An arginine on an exposed strand of the target, a cupin domain-containing protein from Succinivibrionaceae, lay where a helix and a strand of the 76-residue starting minibinder met it together. All structures and binding effects described here were predicted by computation, and none was measured.

Target sequence: MNNVNADGYTDGSVFHSSDSSVYSGTDADDGRYFKSASGMARVVYRNSHENADFPEDDPRHGAGLNFCRWITSEQSGTAEHFSFNGNLNAIIESRLEPGASLGLHTHYDTEEYYYILDGEIFVECRDKNGSVYGKELRAGDLHRISAGMSHYAKAGSEGVRFLAIIVRAG

Starting binder sequence: MSLFDDDDAEDEELLEDAREYLEENGLEDQLEALNSGADIAVIFFPDPESDDPNEVTYRFVTMKVSQAFDLGFPSV

Computed backbone of the complex, before any changes:
């Protein structure tokens, strides 16, 4: 199917329903309890959380490539049994190329954790009172943001790999 | 050596395959966005029709990152 959306972005690839793509296996559990890495969507985002309020050379604008693997997600198009009971929205493995940034954005109804696996990342967050906190994180470090807060992040010169865990604020 | 080194190489190969597809099919706006730093998402879905248990075939779509977020796709 050759589809071009209203903004001119979409290729001619066939898109299958998310309900079947990773759970069509013949395992005894029908995908309810286990998921192979091969069943995870991979995504490349350029300029994640692009924020036009800032110049393109400001990390708060968002820049560069973010390679994601949607480990599990309610809305990944790969239909997830792992999130059926609760507030888990997603677990995403993310790899930012050297110097790439995630633009400044607000979490309205979720909290989010970055658990750093490799490399380095600078993160700055802003609480609902407007106070600003920033820190460079390395493997084994954790960043958390609550609903109503905002943050941006910039990968170090060697890039960064981290898990993002996103939970509905409850 | 990182557990993810082979996955990183596969990510780069998939991205290059997408560039080649865009170029071969004359999808110049998408190709320019991917190459010049404009807002684009490239989403690779595992192909459920694959018969090879040791390899994953992907299909992909492109869209603006803002469109991906409007559809509820996750980002960090």
């Amino acid at each position: 199917m050759n589809n071009v959306n209203a903004d001119g972005y979409t290729d001619g690839s066939v898109f299958h329903s998310s309900d079947s793509s990773v759970y069509s296996g013949t395992d005894a559990d029908d995908g309810r309890y286990f998921k192979s890495a091969s069943g995870m969507a991979r995504v490349v985002y350029r300029n994640s959380h692009e924020n036009a309020d800032f110049p393109e050379d400001d990390p708060r604008h968002g820049a560069g490539l973010n390679f994601c693997r949607w480990i599990t997600s309610e809305q990944s198009g790969t239909a997830e049994h792992f999130s059926f009971n609760g507030n888990l929205n997603a677990i995403i493995e993310s790899r930012l190329e050297p110097g790439a940034s995630l633009g400044l954005h607000t979490h309205y109804d979720t909290e989010e954790y970055y658990y750093i696996l490799d490399g380095e990342i600078f993160v700055e967050c802003r609480d609902k009172n407007g106070s600003v906190y920033g820190k460079e994180l390395r493997a084994g470090d954790l960043h958390r943001i609550s609903a109503g807060m905002s943050h941006y992040a910039k990968a170090g010169s060697e890039g960064v790999r981290f898990l993002a865990i996103i939970v509905r604020a409850g | 050596m990182s557990l993810f080194d082979d996955d990183d190489a596969e990510d780069e190969e998939l991205l290059e395959d997408a560039r080649e597809y865009l170029e071969e099919n004359g999808l110049e706006d998408q190709l320019e966005a991917l190459n010049s730093g404009a807002d684009i998402a490239v989403i690779f879905f595992p192909d459920p029709e694959s018969d090879d248990p040791n390899e994953v075939t992907y299909r992909f779509v492109t869209m603006k990152v803002s469109q991906a977020f409007d559809l509820g796709f996750p980002s960090v």

That arginine was Arg42. Binder Ile40, Val42 and Phe44, on the first strand, made backbone hydrogen bonds with target Arg46, Val44 and Arg42. The binder's acidic first helix formed salt bridges with target Arg42, Arg69, Arg95 and Arg161, while its tail ran past target Tyr45 and Trp70 into a hydrophobic pocket. Each design was made from the best so far, called the baseline, and compared with it. All swaps were in the binder.

Leu27Tyr/Phe45Leu/Ser75Pro was predicted to bind better than the starting design. In the tail, serine had only grazed the target, whereas Pro75 rested against target Tyr45, Ser48 and His49 and made a backbone hydrogen bond to His49. Proline restricts the backbone and may have held the tail in a suitable shape. Binder Tyr27 reached target Thr10, and position 45 moved its contact from target Gly77 to Ala41. The credit could not be divided, and all three swaps entered the baseline.

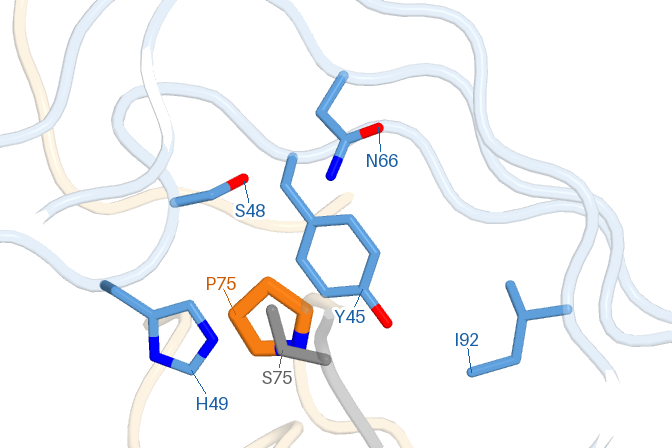
Ser75Pro near target Tyr45, Ser48 and His49, with the old side chain gray, the new one orange and target residues blue. Here and below, any dashes link polar atoms that lie close in one sampled model; the text goes by what most predictions agree on, which may be fewer bonds.

Glu55Gly left predicted binding about the same. The loop glutamate had no lasting partner, and glycine only skimmed target residues Phe15 through Ser18. Nearby, binder Asp52 and Asn54 picked up contacts with target Phe15 and Ser17, with no evident net benefit. The swap was not kept.

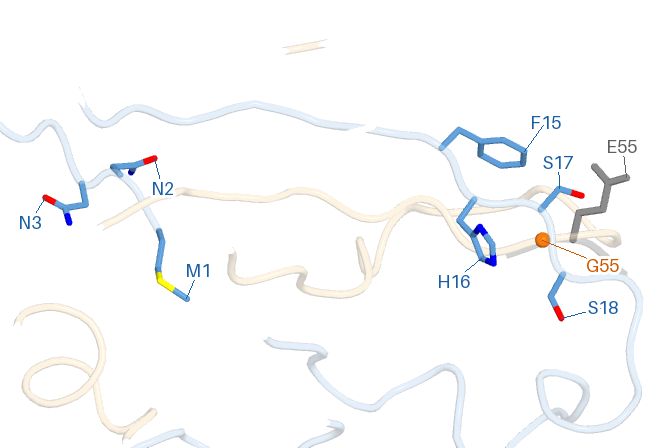
Glu55Gly beside target Phe15, His16, Ser17 and Ser18.

Leu34Ile came out level with the baseline in the prediction and was set aside. This second-helix position hydrogen-bonded to target Arg46 through its backbone, which either side chain allowed. The binder shifted, trading a contact at target Thr10 for one at Tyr9.

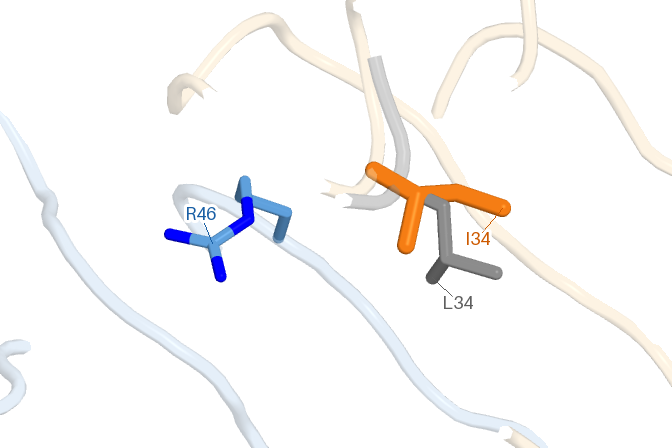
Leu34Ile with target Arg46.

Leu15Trp/Gly37Glu/Phe44Val was predicted to weaken binding greatly. In the baseline, binder Leu15 lay against target Val44 and Phe67, Phe44 covered target Arg42, and Gly37 sat in a loop at the rim. Tryptophan may have crowded its patch, and valine would offer the arginine much less surface, but the variant could not be placed reliably, so the cause stayed open.

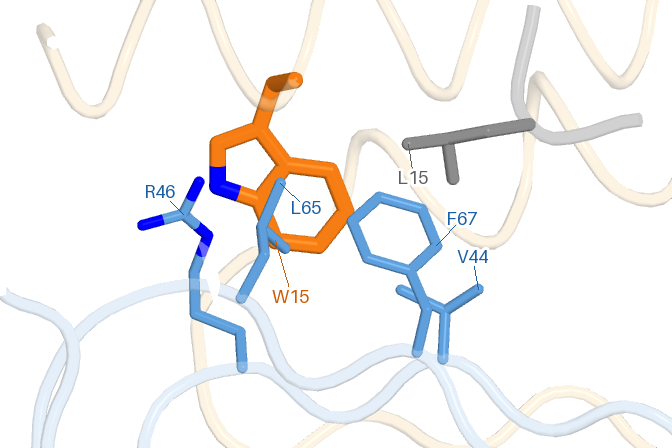
Leu15Trp laid onto the baseline pose, near target Val44, Leu65 and Phe67.

Asp8Trp/Gln30Met/Pro75Leu fell far behind in the prediction and gave no dependable binding geometry. It removed the helix carboxylate that had paired with target Arg95 and Arg161, along with the proline beside target His49. Either loss could plausibly have mattered more than that of binder Gln30, which had hardly met the target.

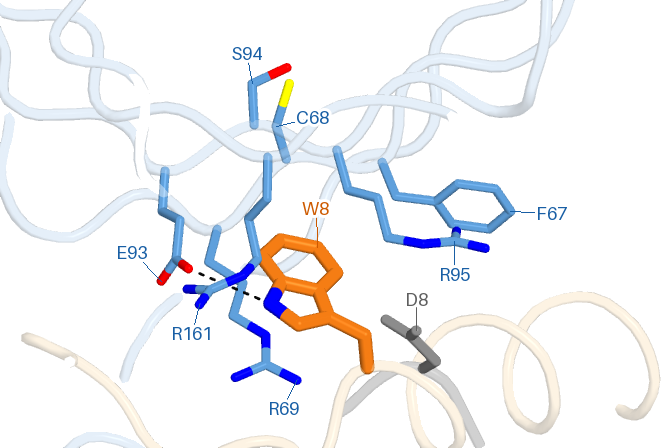
Asp8Trp with target Phe67, Arg95 and Arg161.

Thr62Val/Phe73Tyr/Pro75Ser was predicted to destabilize the complex. Returning to serine gave up the close fit against target Tyr45, Ser48 and His49. Binder Tyr73 kept target Trp70 and hydrogen-bonded to the backbone of target Phe15, but lost the phenylalanine's contacts with Ala41, Val43 and Tyr45. In the shifted pose, binder Val62 paired its backbone with target Thr10, apparently too little to offset the changes in the tail.

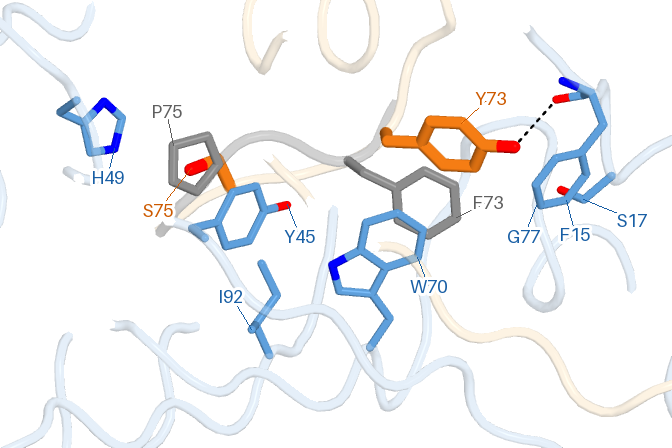
Phe73Tyr and Pro75Ser among target Phe15, Tyr45, His49 and Trp70.

Phe73Leu, made alone, was predicted to bind worse. Leucine touched target Tyr45 and Trp70, but the contacts with target Ala41 and Val43 and the backbone hydrogen bond to Tyr45 disappeared as the binder moved. The phenyl ring seemed to span this nonpolar surface better than a smaller aliphatic group, and it stayed in the baseline.

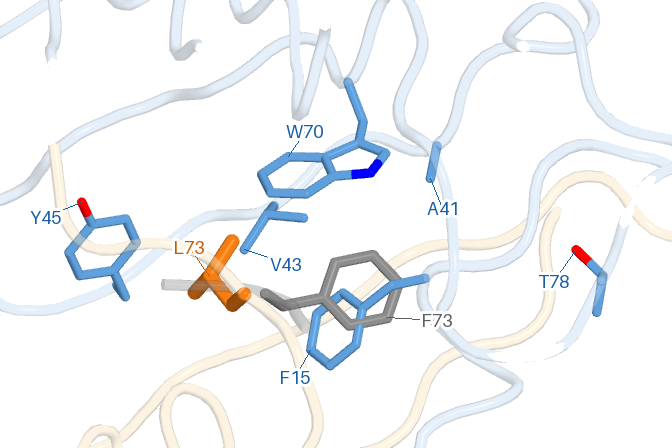
Phe73Leu with target Ala41, Val43, Tyr45 and Trp70.

Glu10Leu was predicted to strengthen binding. This first-helix glutamate had both lain along target Arg42 and formed a salt bridge with it. Leucine kept the packing, and binder Asp7 took up a salt bridge to the same arginine. With other acids close by, the charge at position 10 was probably dispensable, and leucine could suit the hydrocarbon part of the arginine side chain. The swap was carried forward.

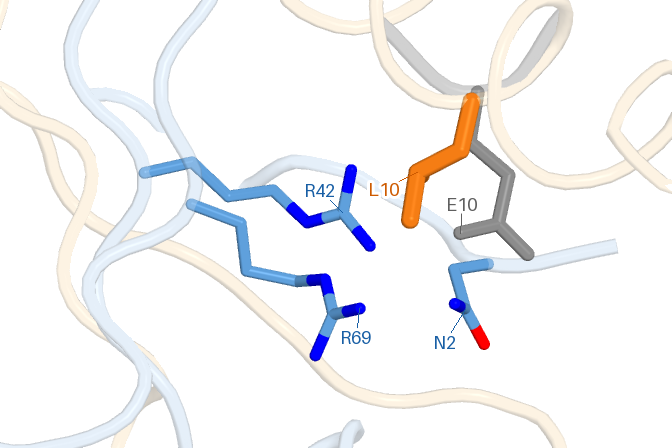
Glu10Leu beside target Arg42 and Arg69.

Ser36Gly/Val56Thr/Val61Ala came out ahead in the prediction. Binder Thr56 retained the valine's contact with target Ser38 and added a hydrogen bond to Ser24 and backbone pairing with Val22. Threonine has much the shape of valine but carries a hydroxyl, a plausible match for this serine-rich loop. Binder position 36 stayed marginal, while Ala61 gave up packing against target Val14 and Phe15. Elsewhere, binder Ile43 and Leu45 gained contact with target Met1. The three swaps joined the baseline together, their separate effects unknown.

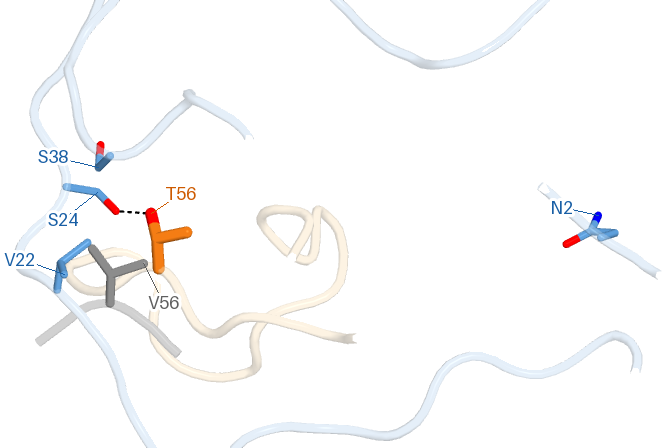
Val56Thr with target Val22, Ser24 and Ser38.

With Leu15Ser/Val42Arg/Phe44Leu, the binder was predicted to bind far worse, and no trustworthy pose emerged. Serine removed the hydrophobic side chain that had met target Phe67. The other swaps fell on the strand paired with target Val44 and Arg42. Backbone bonds need no particular side chain, but a long charged residue and the loss of a ring could have disturbed how that strand sat.

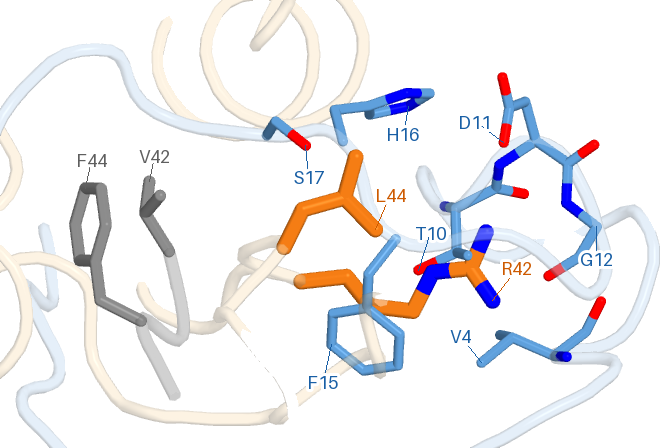
Phe44Leu and Val42Arg laid onto the baseline pose, with target Thr10, Asp11 and Phe15 among the residues drawn.

Glu13Tyr/Gly36Tyr/Thr62Phe made no clear difference to predicted binding. Neither tyrosine found a firm partner from these peripheral positions, and binder Phe62 lost the threonine's backbone bonds to target Thr10. The binder resettled with new contacts at target Arg46 and Asn47, which may have compensated. The baseline was unchanged.

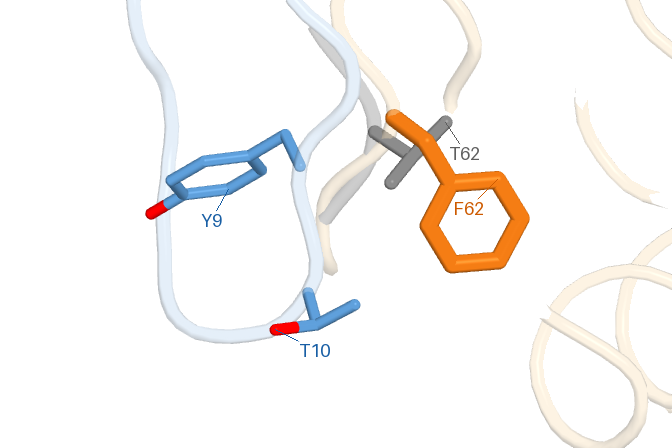
Thr62Phe next to target Tyr9 and Thr10.

Leu10Tyr/Asp39Glu/Gln67Leu was predicted to weaken binding. Binder Tyr10 still lay against target Arg42 but lacked the contact that leucine by then made with target Val22. Binder Glu39 left a negative charge near target Glu50, just as aspartate had. On the third helix, Leu67 could not replace the glutamine's hydrogen bond to target Asn5. The pose also moved, and no single swap could be blamed.

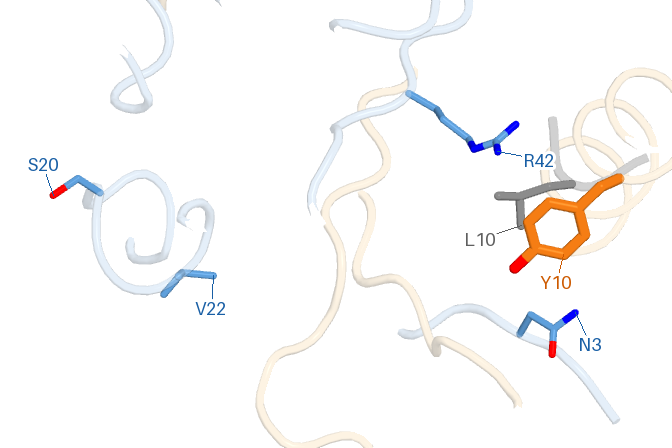
Leu10Tyr with target Ser20, Val22 and Arg42.

The prediction put Phe4Met/Leu15Ile/Val65Gly behind the baseline. Methionine did not maintain the ring's contact with target Arg161, isoleucine met target Val44 in place of Phe67, and glycine left no side chain to meet target Tyr45. Glycine and isoleucine also suit helices less well than the residues they replaced, so the cost may have involved both packing and local structure.

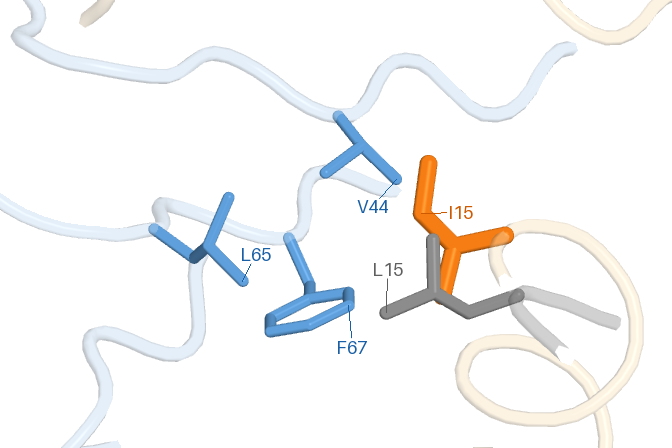
Leu15Ile near target Val44, Leu65 and Phe67.

Phe4Trp/Asp29Glu/Leu34Phe was predicted to bind worse. Tryptophan kept target Arg161 and extended to Leu117 and Asp118, binder Glu29 remained at the fringe, and Phe34 preserved the backbone bond to target Arg46. Binder Ile43 and Leu45 lost target Met1, but contacts at the swapped positions did not explain the result.

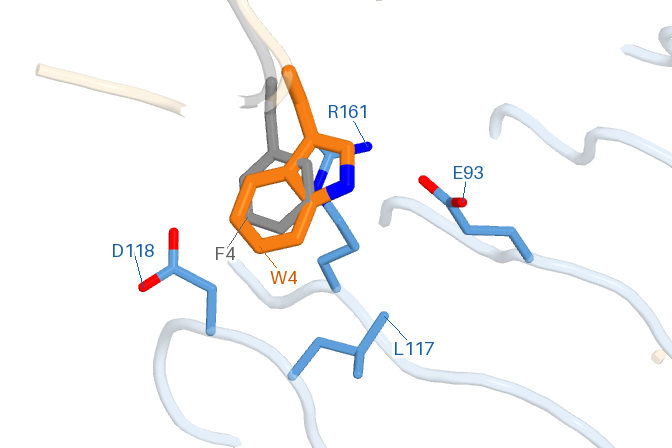
Phe4Trp with target Leu117, Asp118 and Arg161.

Asp11Ser/Leu14Glu/Ile43Thr was predicted to destabilize the complex severely. Binder Asp11 had formed a salt bridge with target Arg42 and touched Phe67, binder Leu14 had rested on target Ser20, and binder Ile43 had fitted against target Met1 and Val43. Removing a charge pair while making two nonpolar positions polar was a likely cause, although the model was too uncertain to show the new contacts.

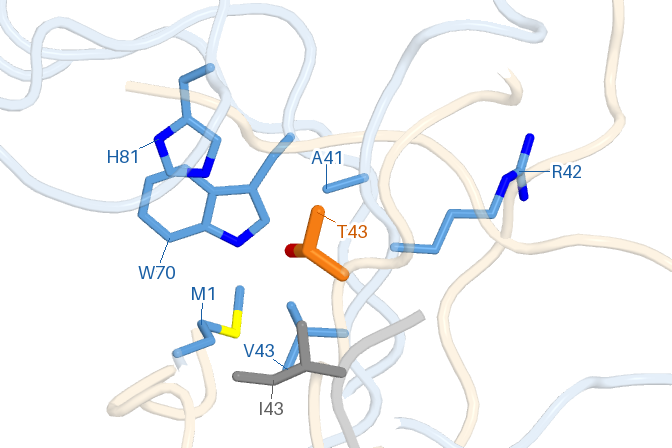
Ile43Thr laid onto the baseline pose, near target Met1, Val43 and Trp70.

Gln30Glu was predicted to bind about as well as the baseline. On the second helix, glutamate stayed against target Tyr9 and added a hydrogen bond to the backbone of target Thr10, while the binder's first strand lost its contacts with target Met1. These changes may have cancelled, and the swap was not adopted.

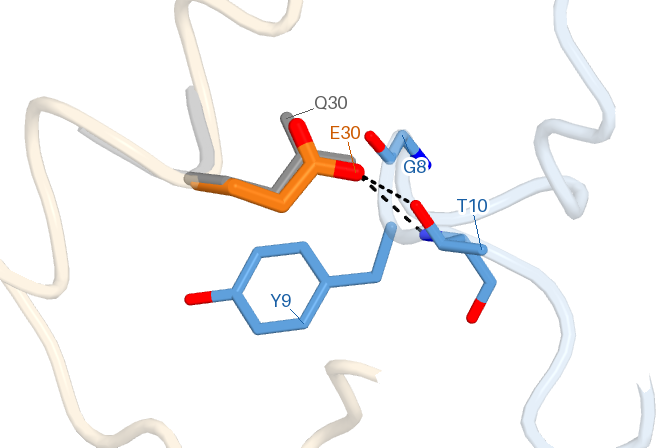
Gln30Glu beside target Gly8, Tyr9 and Thr10.

Tyr27Leu/Ile40Val/Glu55Gly came out behind in the prediction. Binder Val40 preserved the strand pairing with target Arg46, but Leu27 lost the tyrosine's hydrogen bond and packing with target Asp11, and Gly55 lost the same kinds of contact with target Ser21. Glu55Gly had been neutral earlier, when the glutamate had no partner. It may have cost more in this baseline, though the design did not isolate it.

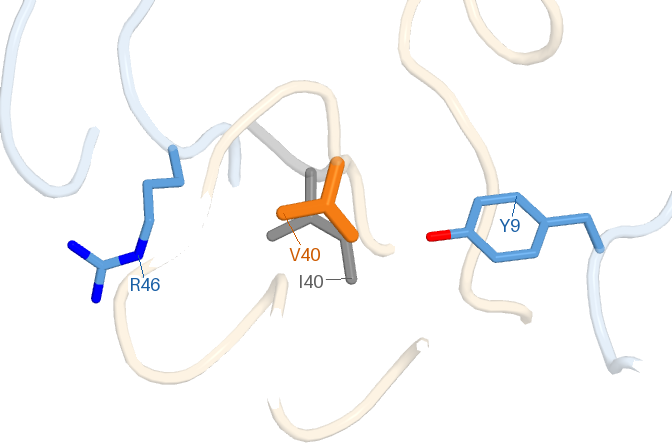
Ile40Val with target Tyr9 and Arg46.

Ala41Met/Gly72Ser/Val76Tyr was predicted to weaken binding sharply, leaving the binder without a credible placement. Its terminal Val76 had occupied the pocket formed by target Ile92, Ser94, Leu102, Phe162 and Ala164, and its Ala41 had sat against target Tyr45. Larger side chains may have overfilled either space. Binder Gly72 had made little contact, but could have helped the tail to turn.

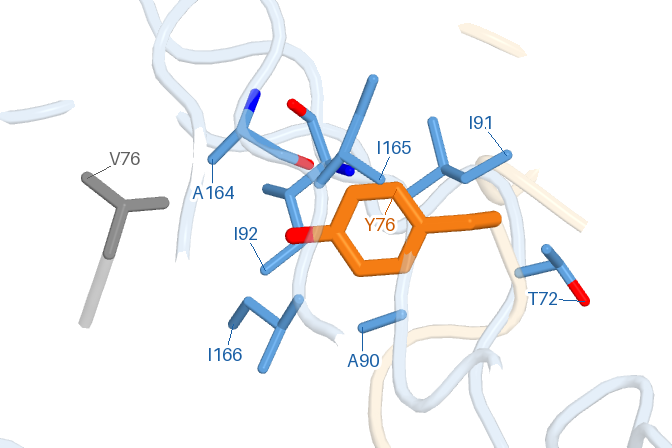
Val76Tyr laid onto the baseline pose, near target Ile92, Ala164 and Ile166.

The best design overall carried Glu10Leu/Leu27Tyr/Ser36Gly/Phe45Leu/Val56Thr/Val61Ala/Ser75Pro. It was predicted to bind far better than the start, and its interface was modelled with confidence.

Final binder sequence: MSLFDDDDALDEELLEDAREYLEENGYEDQLEALNGGADIAVIFLPDPESDDPNETTYRFATMKVSQAFDLGFPPV

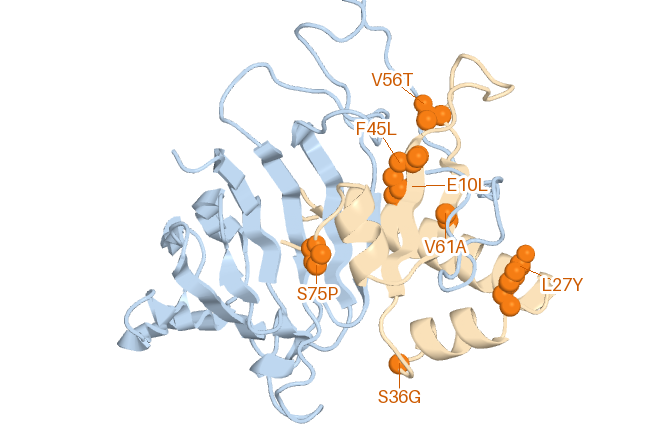
The whole final complex, with the target pale blue, the binder pale orange and side chains that differ from the start as orange spheres.

The predictions favored a binder whose positions 40, 42 and 44 paired with the target strand from Arg42 to Arg46, with a small Ala41 and nonpolar side chains at 42 to 45. On the first helix, they favored acids at 7, 8, 11 and 12 facing the target's arginines, alongside Phe4 on target Arg161 and Leu15 on target Phe67. Leucine at binder position 10, against target Arg42, was the only gain traced to a single swap. Much of the rest was inferred from grouped swaps or from contacts that were never varied.

In the binder's tail, the predictions favored Phe73 across target Ala41, Val43 and Trp70, Pro75 beside target Tyr45 and His49, and a compact Val76 in the pocket. At the rim they favored hydrogen-bonding side chains, such as binder Tyr27, Thr56 and Gln67. They disfavored leucine at 73, and designs that enlarged positions 15, 41 or 76, removed the acids at 8 or 11, or put polar residues into the paired strand. Added contacts at the periphery were often not enough to improve predicted binding.